# Shaping a minibinder against CHCHD7

The target is coiled-coil-helix-coiled-coil-helix domain-containing protein 7 (CHCHD7) from Sauria. Its binding site combines helices and loops, mixing hydrophobic side chains with polar and charged ones.

Target sequence: MTLHRGVIFKVPPQTNIFMPRKLQRLRDHDINPCLVEADASSKCMDKNNYNRDACTLYFLKYKSCKKFWNGIVMQRRKDGIKPDMPTAEEREKILASIGRIPY

Starting minibinder, 82 residues: MTKEEAIEEAKILIVQLKLWDGNESEAEEIAEIQRQAERVVDFVGNPDFRREFEEVKKLPLKPRKDALGELAVKILHFLQAQ

Predicted structure:
Amino acid sequence: MTLHRGVIFKVPPQTNIFMPRKLQRLRDHDINPCLVEADASSKCMDKNNYNRDACTLYFLKYKSCKKFWNGIVMQRRKDGIKPDMPTAEEREKILASIGRIPY
Amino acid sequence: MTKEEAIEEAKILIVQLKLWDGNESEAEEIAEIQRQAERVVDFVGNPDFRREFEEVKKLPLKPRKDALGELAVKILHFLQAQ
Repeated sequence: MTLHRGVIFKVPPQTNIFMPRKLQRLRDHDINPCLVEADASSKCMDKNNYNRDACTLYFLKYKSCKKFWNGIVMQRRKDGIKPDMPTAEEREKILASIGRIPY
Repeated sequence: MTKEEAIEEAKILIVQLKLWDGNESEAEEIAEIQRQAERVVDFVGNPDFRREFEEVKKLPLKPRKDALGELAVKILHFLQAQ
């Protein structure tokens, strides 16, 4: 299997050429700044056998992370800054300037 | 499709739908997810799941996302109990 995989945020194998663009975007570190939180959510669901009410805190943390970075993207769009989503290096600098993880 | 493949597809669907934030590009992505879900529903061959899937497809996009996730959990647990 030449396609790279984590549990859920492995890009589903390119053996299925019909993989949704959403899954591909979730694996792109420069597009999805919340990969750590997404991976934690997937690991939690595996551990809980995908019980429908499981892992609520993990999904909330993911959503909080996405909300924060979407706010950053919206401000960068208003300011004309490219790329809209900060690179991984730029995101590290932003978090360092805050001094804590805000999500 | 094998039982094991259907189980893995259901797992992917469940997390994917929980993490998906519903942006304006959703229509194409939900269509792909629906096709994946239909493959699993077809494999199981359970008429109750088929009926539920057909009703879920009629929902507006946001409640459809939630309902697809719930259906995927039902299917996963059904397959695991076989």

All structures and binding effects described here are computed, and none has been measured.

At the start, binder helix 1 lies against target A38, M45, Y50, R52, F59 and Y62, while helix 4 meets target N49 and Y50. Each variant is made from the baseline, meaning the best design so far, and is compared with it.

## Helix 1 and its surroundings

Binder K18, in helix 1, hydrogen-bonds to the backbone of target R52 and rests against target F59. Binder E29, in helix 2, has no lasting contact. What does K18F+E29D do?

Prediction: The variant is expected to be a stronger binder and becomes the baseline. In a shifted pose, binder F18 sits against target M45, R52 and F59, and binder D29 touches target V7. Binder D66 gains a salt bridge to target R52, although binder K65 brings a like charge near that arginine. The ring plausibly suits this largely hydrophobic patch, but neither replacement can be credited alone.

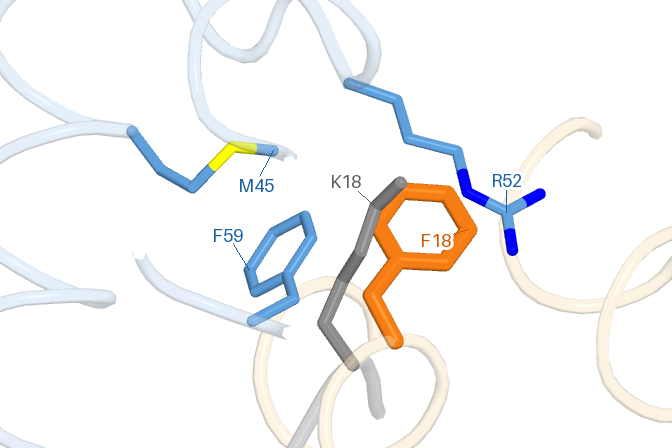
K18F with target M45, R52 and F59, showing the old side chain in gray, the new one in orange and target residues in blue. Each close-up shows one of several predicted models, with close polar atoms joined by dashes; some don't hold up in repeat predictions, and the text doesn't count them.

Binder K11, also in helix 1, lies against Y50 in a target loop. Can the smaller threonine of K11T do the same job?

Prediction: The result is a large predicted loss, and K11 stays. No reliable pose emerges, so there are no new contacts to inspect. Lysine's long, flexible hydrocarbon stem may cover the tyrosine ring in a way that threonine cannot.

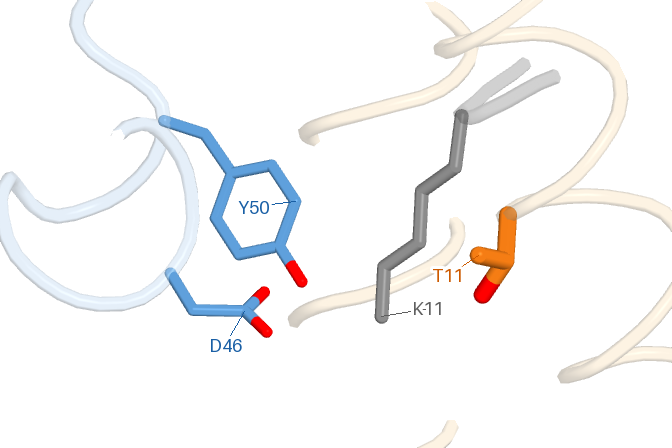
K11T with target D46 and Y50.

Binder F18 now touches target M45, R52 and F59. How does F18L fare, keeping a hydrophobic side chain but removing the ring?

Prediction: This is expected to be a weaker binder, so phenylalanine remains. Leucine reaches the same residues, but the pose moves. Binder V15 leaves target S42 and binder L19 leaves target F59, while new contacts form around target P20 to K22. The broader aromatic face probably seats helix 1 better.

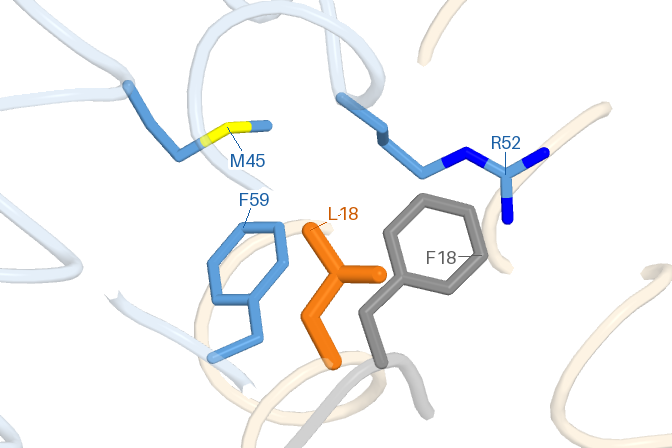
Binder F18L with target M45, R52 and F59.

Binder E9, in helix 1, makes no consistent contact with the target. Does E9L matter?

Prediction: It brings a large predicted gain and joins the baseline. L9 itself only grazes the target's own F18, a loop residue. As the pose shifts, however, binder I12 meets target M19, binder W20 meets target L26, and binder D21 forms a salt bridge with target K63. The benefit may be indirect, with the removal of a charge near a hydrophobic loop letting the whole binder settle differently.

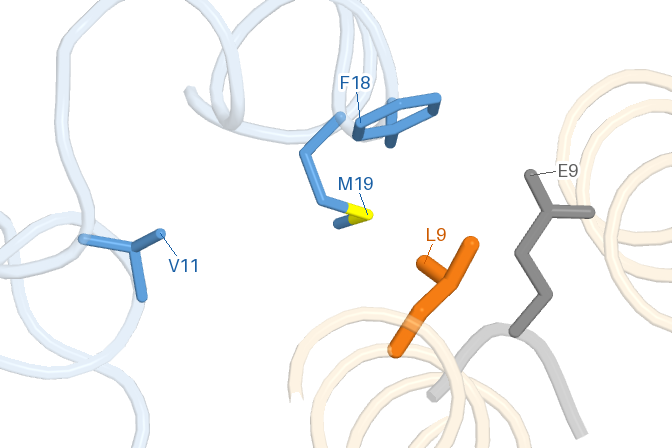
E9L with target V11, F18 and M19.

Binder K11 still leans on target Y50, and aromatic rings often pair with one another. What comes of K11F?

Prediction: A much weaker binder is expected, and the baseline keeps lysine. The complex cannot be placed with confidence. Since both threonine and phenylalanine fare badly, the position may need lysine's slender reach, its charge, or both.

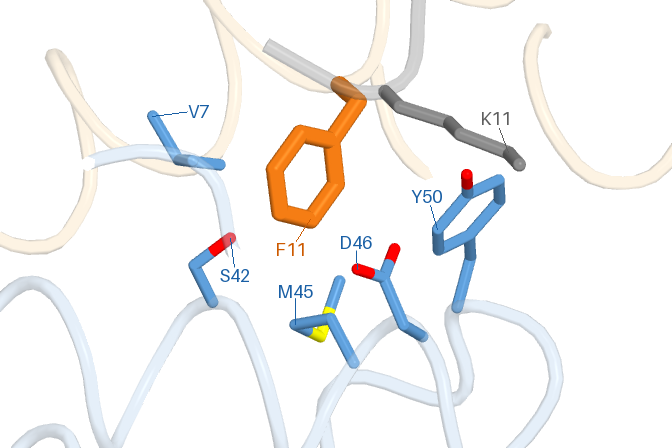
K11F with target V7, S42, M45, D46 and Y50.

In helix 1, binder E8 has no stable partner, while binder I14 presses against target Y50. What happens when E8K+I14K makes both positive?

Prediction: The pair gives a large predicted loss and is set aside. With no trustworthy pose, the cause is uncertain. Putting a charge where isoleucine covers a ring is a reasonable suspect, because burying charge is costly, but the reversal at position 8 could also contribute.

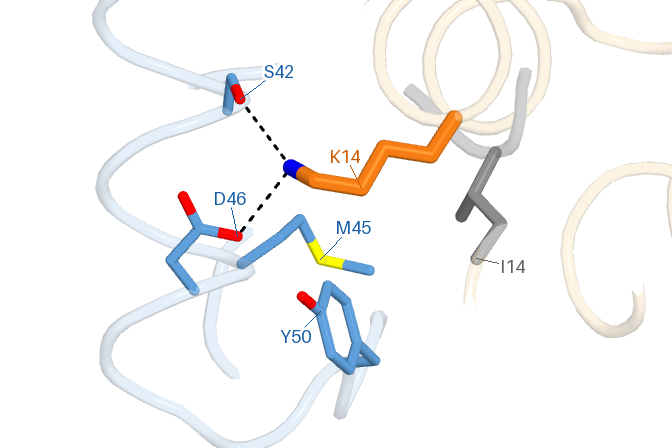
I14K with target S42, M45, D46 and Y50.

## The end of helix 1 and the flanking contacts

Binder L19, at the end of helix 1, nestles against target A38, F59 and Y62. How does this hydrophobic spot receive the polar replacement L19Q?

Prediction: Expected binding is about the same, and L19 is retained. Glutamine keeps those neighbours and adds a hydrogen bond to the backbone of target A38, while binder W20 loses touch with target L26. The new bond may offset the cost of taking an amide out of water.

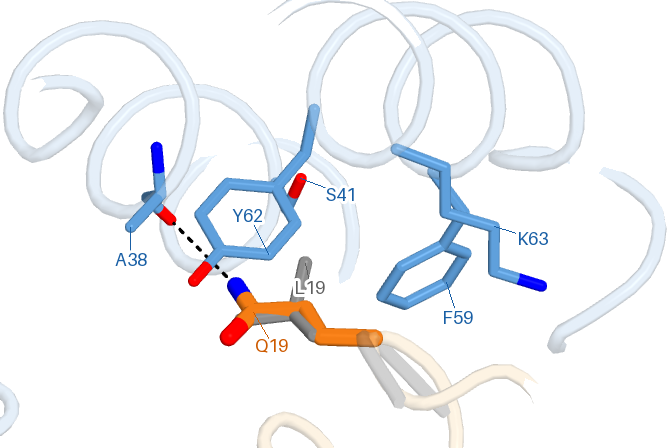
L19Q with target A38, S41, F59, Y62 and K63.

Binder F18 covers target M45, R52 and F59, and binder L76, in helix 4, touches target Y50. F18Y+L76I adds a hydroxyl to one and moves a branch in the other. What is the effect?

Prediction: The predicted loss is large, and neither replacement is kept. Binder Y18 retains the ring's partners, but I76 has no steady hold on the target. The pose shifts, separating binder Q16 and W20 from target L26 and binder D21 from target K63. Lost packing at Y50 may be responsible, though the hydroxyl cannot be ruled out.

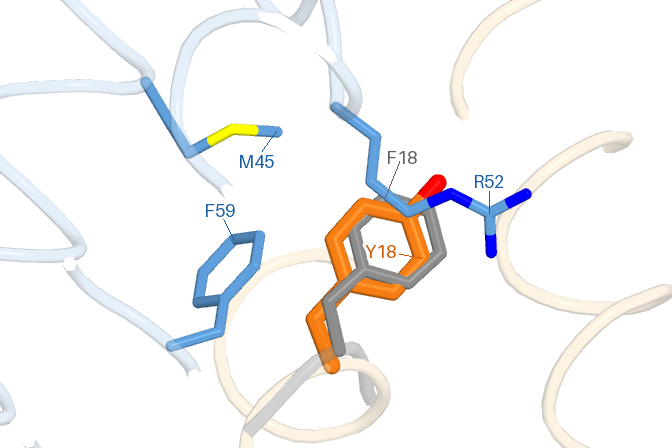
Binder F18Y with target M45, R52 and F59.

Binder D21, in the loop after helix 1, forms a salt bridge with target K63. What follows when D21G removes the side chain?

Prediction: Modelled binding hardly changes, and the baseline stands. Glycine makes no lasting contact, and binder H77 stops resting against target N49. The bridge seems to contribute little, perhaps because water competes for both charges.

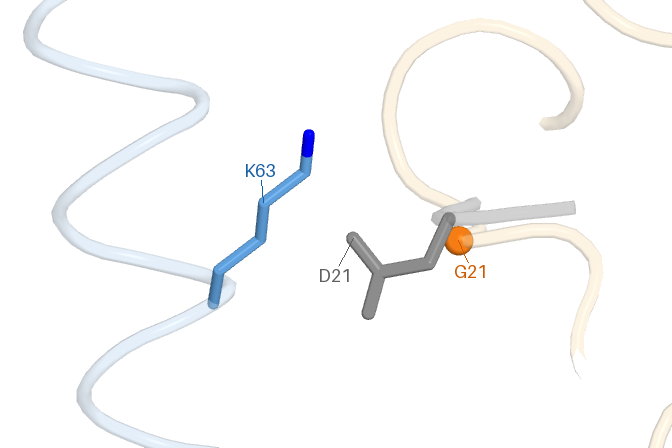
D21G with target K63.

Binder Q36, in helix 2, lies against P20 in a target loop. Does the more hydrophobic Q36I change anything?

Prediction: The variant is expected to bind about as well, so Q36 stays. Isoleucine also touches the proline. Binder D29 trades its salt bridge with target R25 for one with target K22, and binder I12 meets target L23 as binder E32 leaves it. These exchanges may roughly cancel.

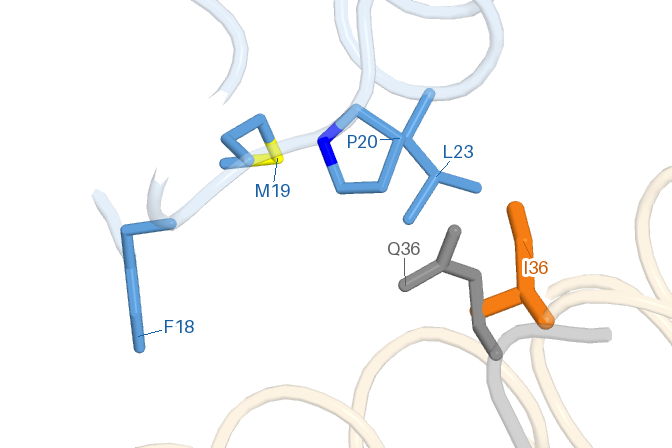
Q36I with target F18, M19, P20 and L23.

Binder D66, in helix 4, pairs its negative charge with target R52. What if D66N keeps the shape and drops the charge?

Prediction: Computed binding stays level, and D66 remains. Asparagine hydrogen-bonds to the same arginine, and binder R39 picks up a contact with target F18. A neutral polar partner appears sufficient here.

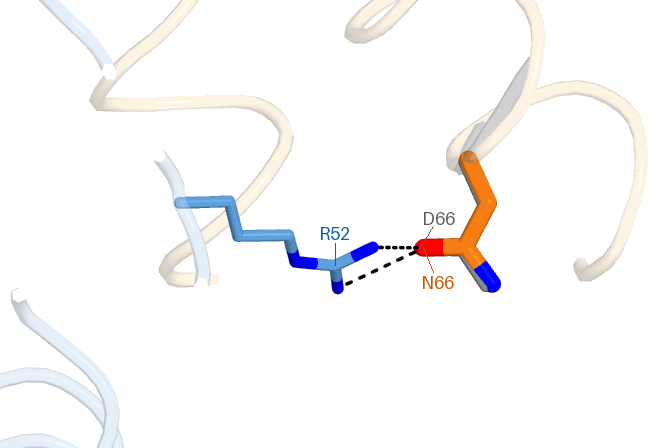
D66N with target R52.

Binder L19 still sits among target A38, F59 and Y62. How does L19Y fare, placing a ring beside those two aromatic residues?

Prediction: It is expected to be a far weaker binder, and leucine stays. Tyrosine touches target S41, F59 and Y62 and makes a backbone hydrogen bond with target K63, but loses A38. In the shifted pose, binder V15, W20 and D29 part from target S42, L26 and R25, respectively. Given that glutamine is tolerated, bulk is a likelier problem than polarity.

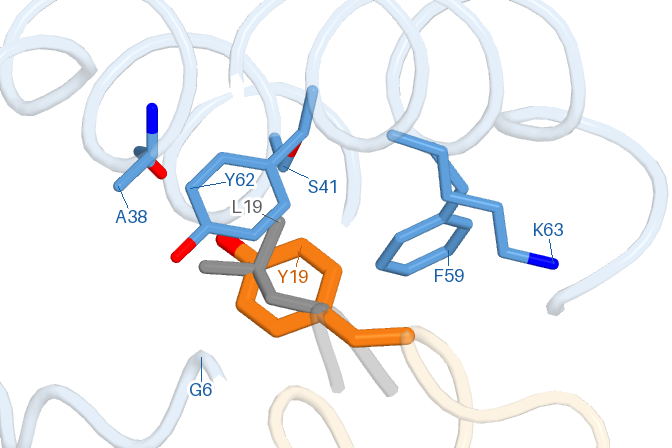
L19Y with target A38, S41, F59, Y62 and K63.

## The binder's loop and the rim of the site

Binder W20, in the loop after helix 1, rests on target L26. What does the slimmer, more flexible side chain of W20M do?

Prediction: There is a predicted gain, and M20 enters the baseline. Methionine only brushes target L26 and K63, so the contacts do not explain the result. A bulky tryptophan may simply be harder to accommodate in this loop.

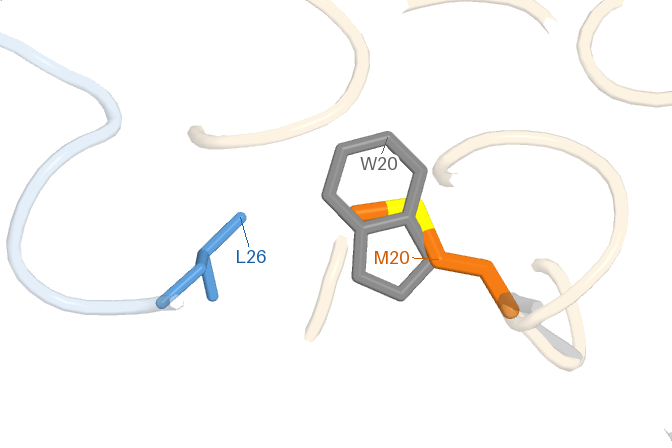
W20M with target L26.

Binder E70, in helix 4, also forms a salt bridge with target R52. Does the shorter, uncharged E70N make a difference?

Prediction: No appreciable change in binding is expected, and E70 is kept. Asparagine scarcely reaches the arginine, and binder H77 loses its packing against target N49. This bridge looks dispensable, possibly because binder D66 remains available to R52.

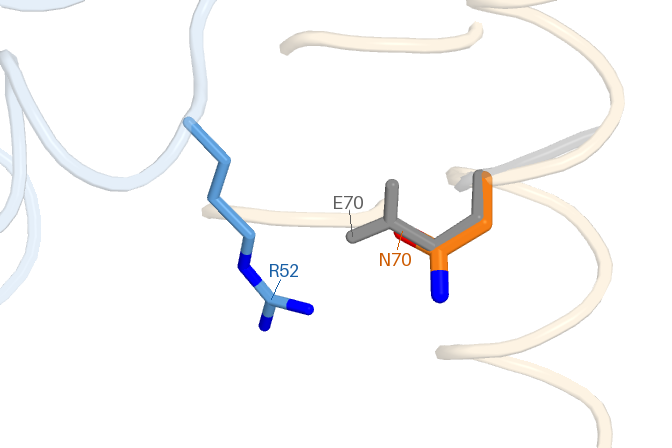
E70N with target R52.

Binder D29, in helix 2, now forms a salt bridge with target R25 and touches target L26. D29E restores the starting residue, equal in charge and one carbon longer. What results?

Prediction: The outcome is a predicted loss, so aspartate stays. Glutamate finds no stable partner and the pose moves, drawing binder I12 away from target M19 and binder E32 away from target K22. Length seems to matter here, which suggests that E29D may have contributed to the first variant's predicted gain.

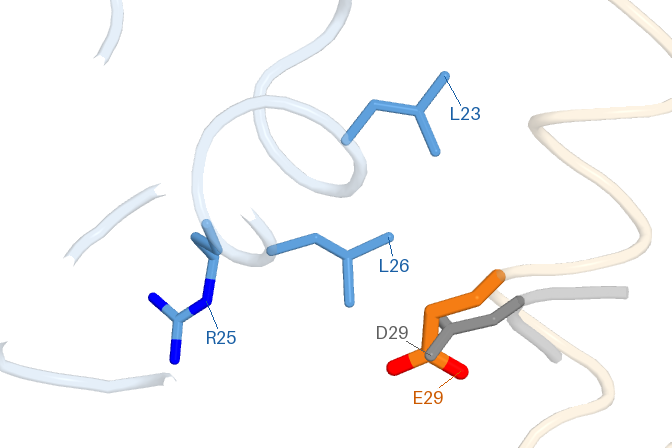
D29E with target L23, R25 and L26.

Binder E8 now touches target F18, and binder Q36 touches P20 in the same target loop. How does E8Y+Q36I fare, offering that loop more nonpolar surface?

Prediction: A weaker binder is expected, and the baseline is unchanged. Binder Y8 lies against target M19, while I36 stays on target P20. The pose shifts, breaking the salt bridges from binder D21 and D29 and bringing binder K65 near the like charge of target K63. Because Q36I alone is neutral on an earlier baseline, E8Y is the likelier cause, though a joint effect is possible.

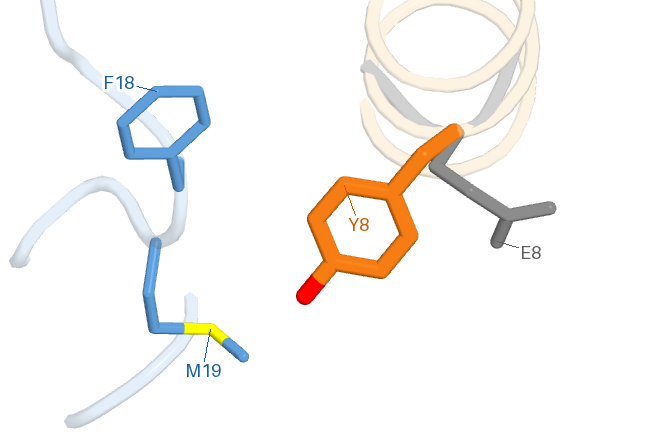
E8Y with target F18 and M19, with the old binder laid onto the new pose.

## The whole interface

The best design overall carries E9L+K18F+W20M+E29D and is expected to be a much stronger binder than the starting design. Its interface is modelled with confidence, and binder L9 now rests against target P20.

Final sequence: MTKEEAIELAKILIVQLFLMDGNESEAEDIAEIQRQAERVVDFVGNPDFRREFEEVKKLPLKPRKDALGELAVKILHFLQAQ

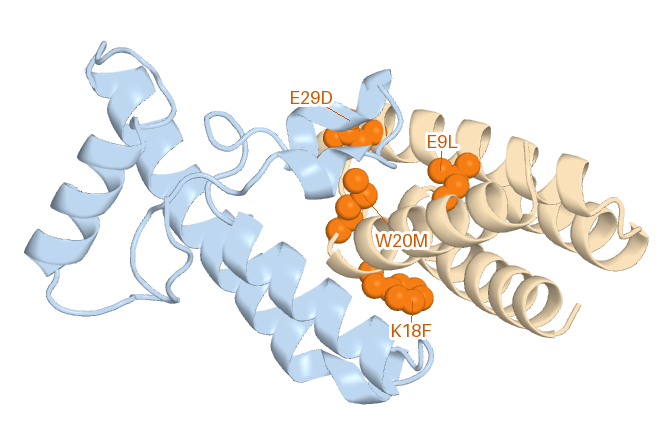
The final complex, with the target in pale blue, the binder in pale orange and side chains that differ from the start as orange spheres.

The predictions favor an interface carried by binder helix 1. Around target Y50, they favor lysine at binder position 11, supported by the hydrophobic I14 and by L76 from helix 4, although those two are changed only in paired replacements. Binder position 18 does best with phenylalanine against target M45, R52 and F59. Binder position 19 suits a medium-sized side chain, leucine or glutamine, against target A38, F59 and Y62.

Toward the rim, the predictions favor leucine over glutamate at binder position 9, methionine over tryptophan at 20, and the short aspartate at 29, facing target R25. The salt bridges from binder D21, D66 and E70 can each be given up singly with little predicted effect.

The binder choices to avoid are threonine or phenylalanine at 11, leucine at 18, tyrosine at 19 and glutamate at 29, along with the pairs E8K+I14K, F18Y+L76I and E8Y+Q36I. Several of these keep local contacts while disturbing distant ones, so the predictions favor side chains that both fit their own patch and leave the rest of the binder well seated.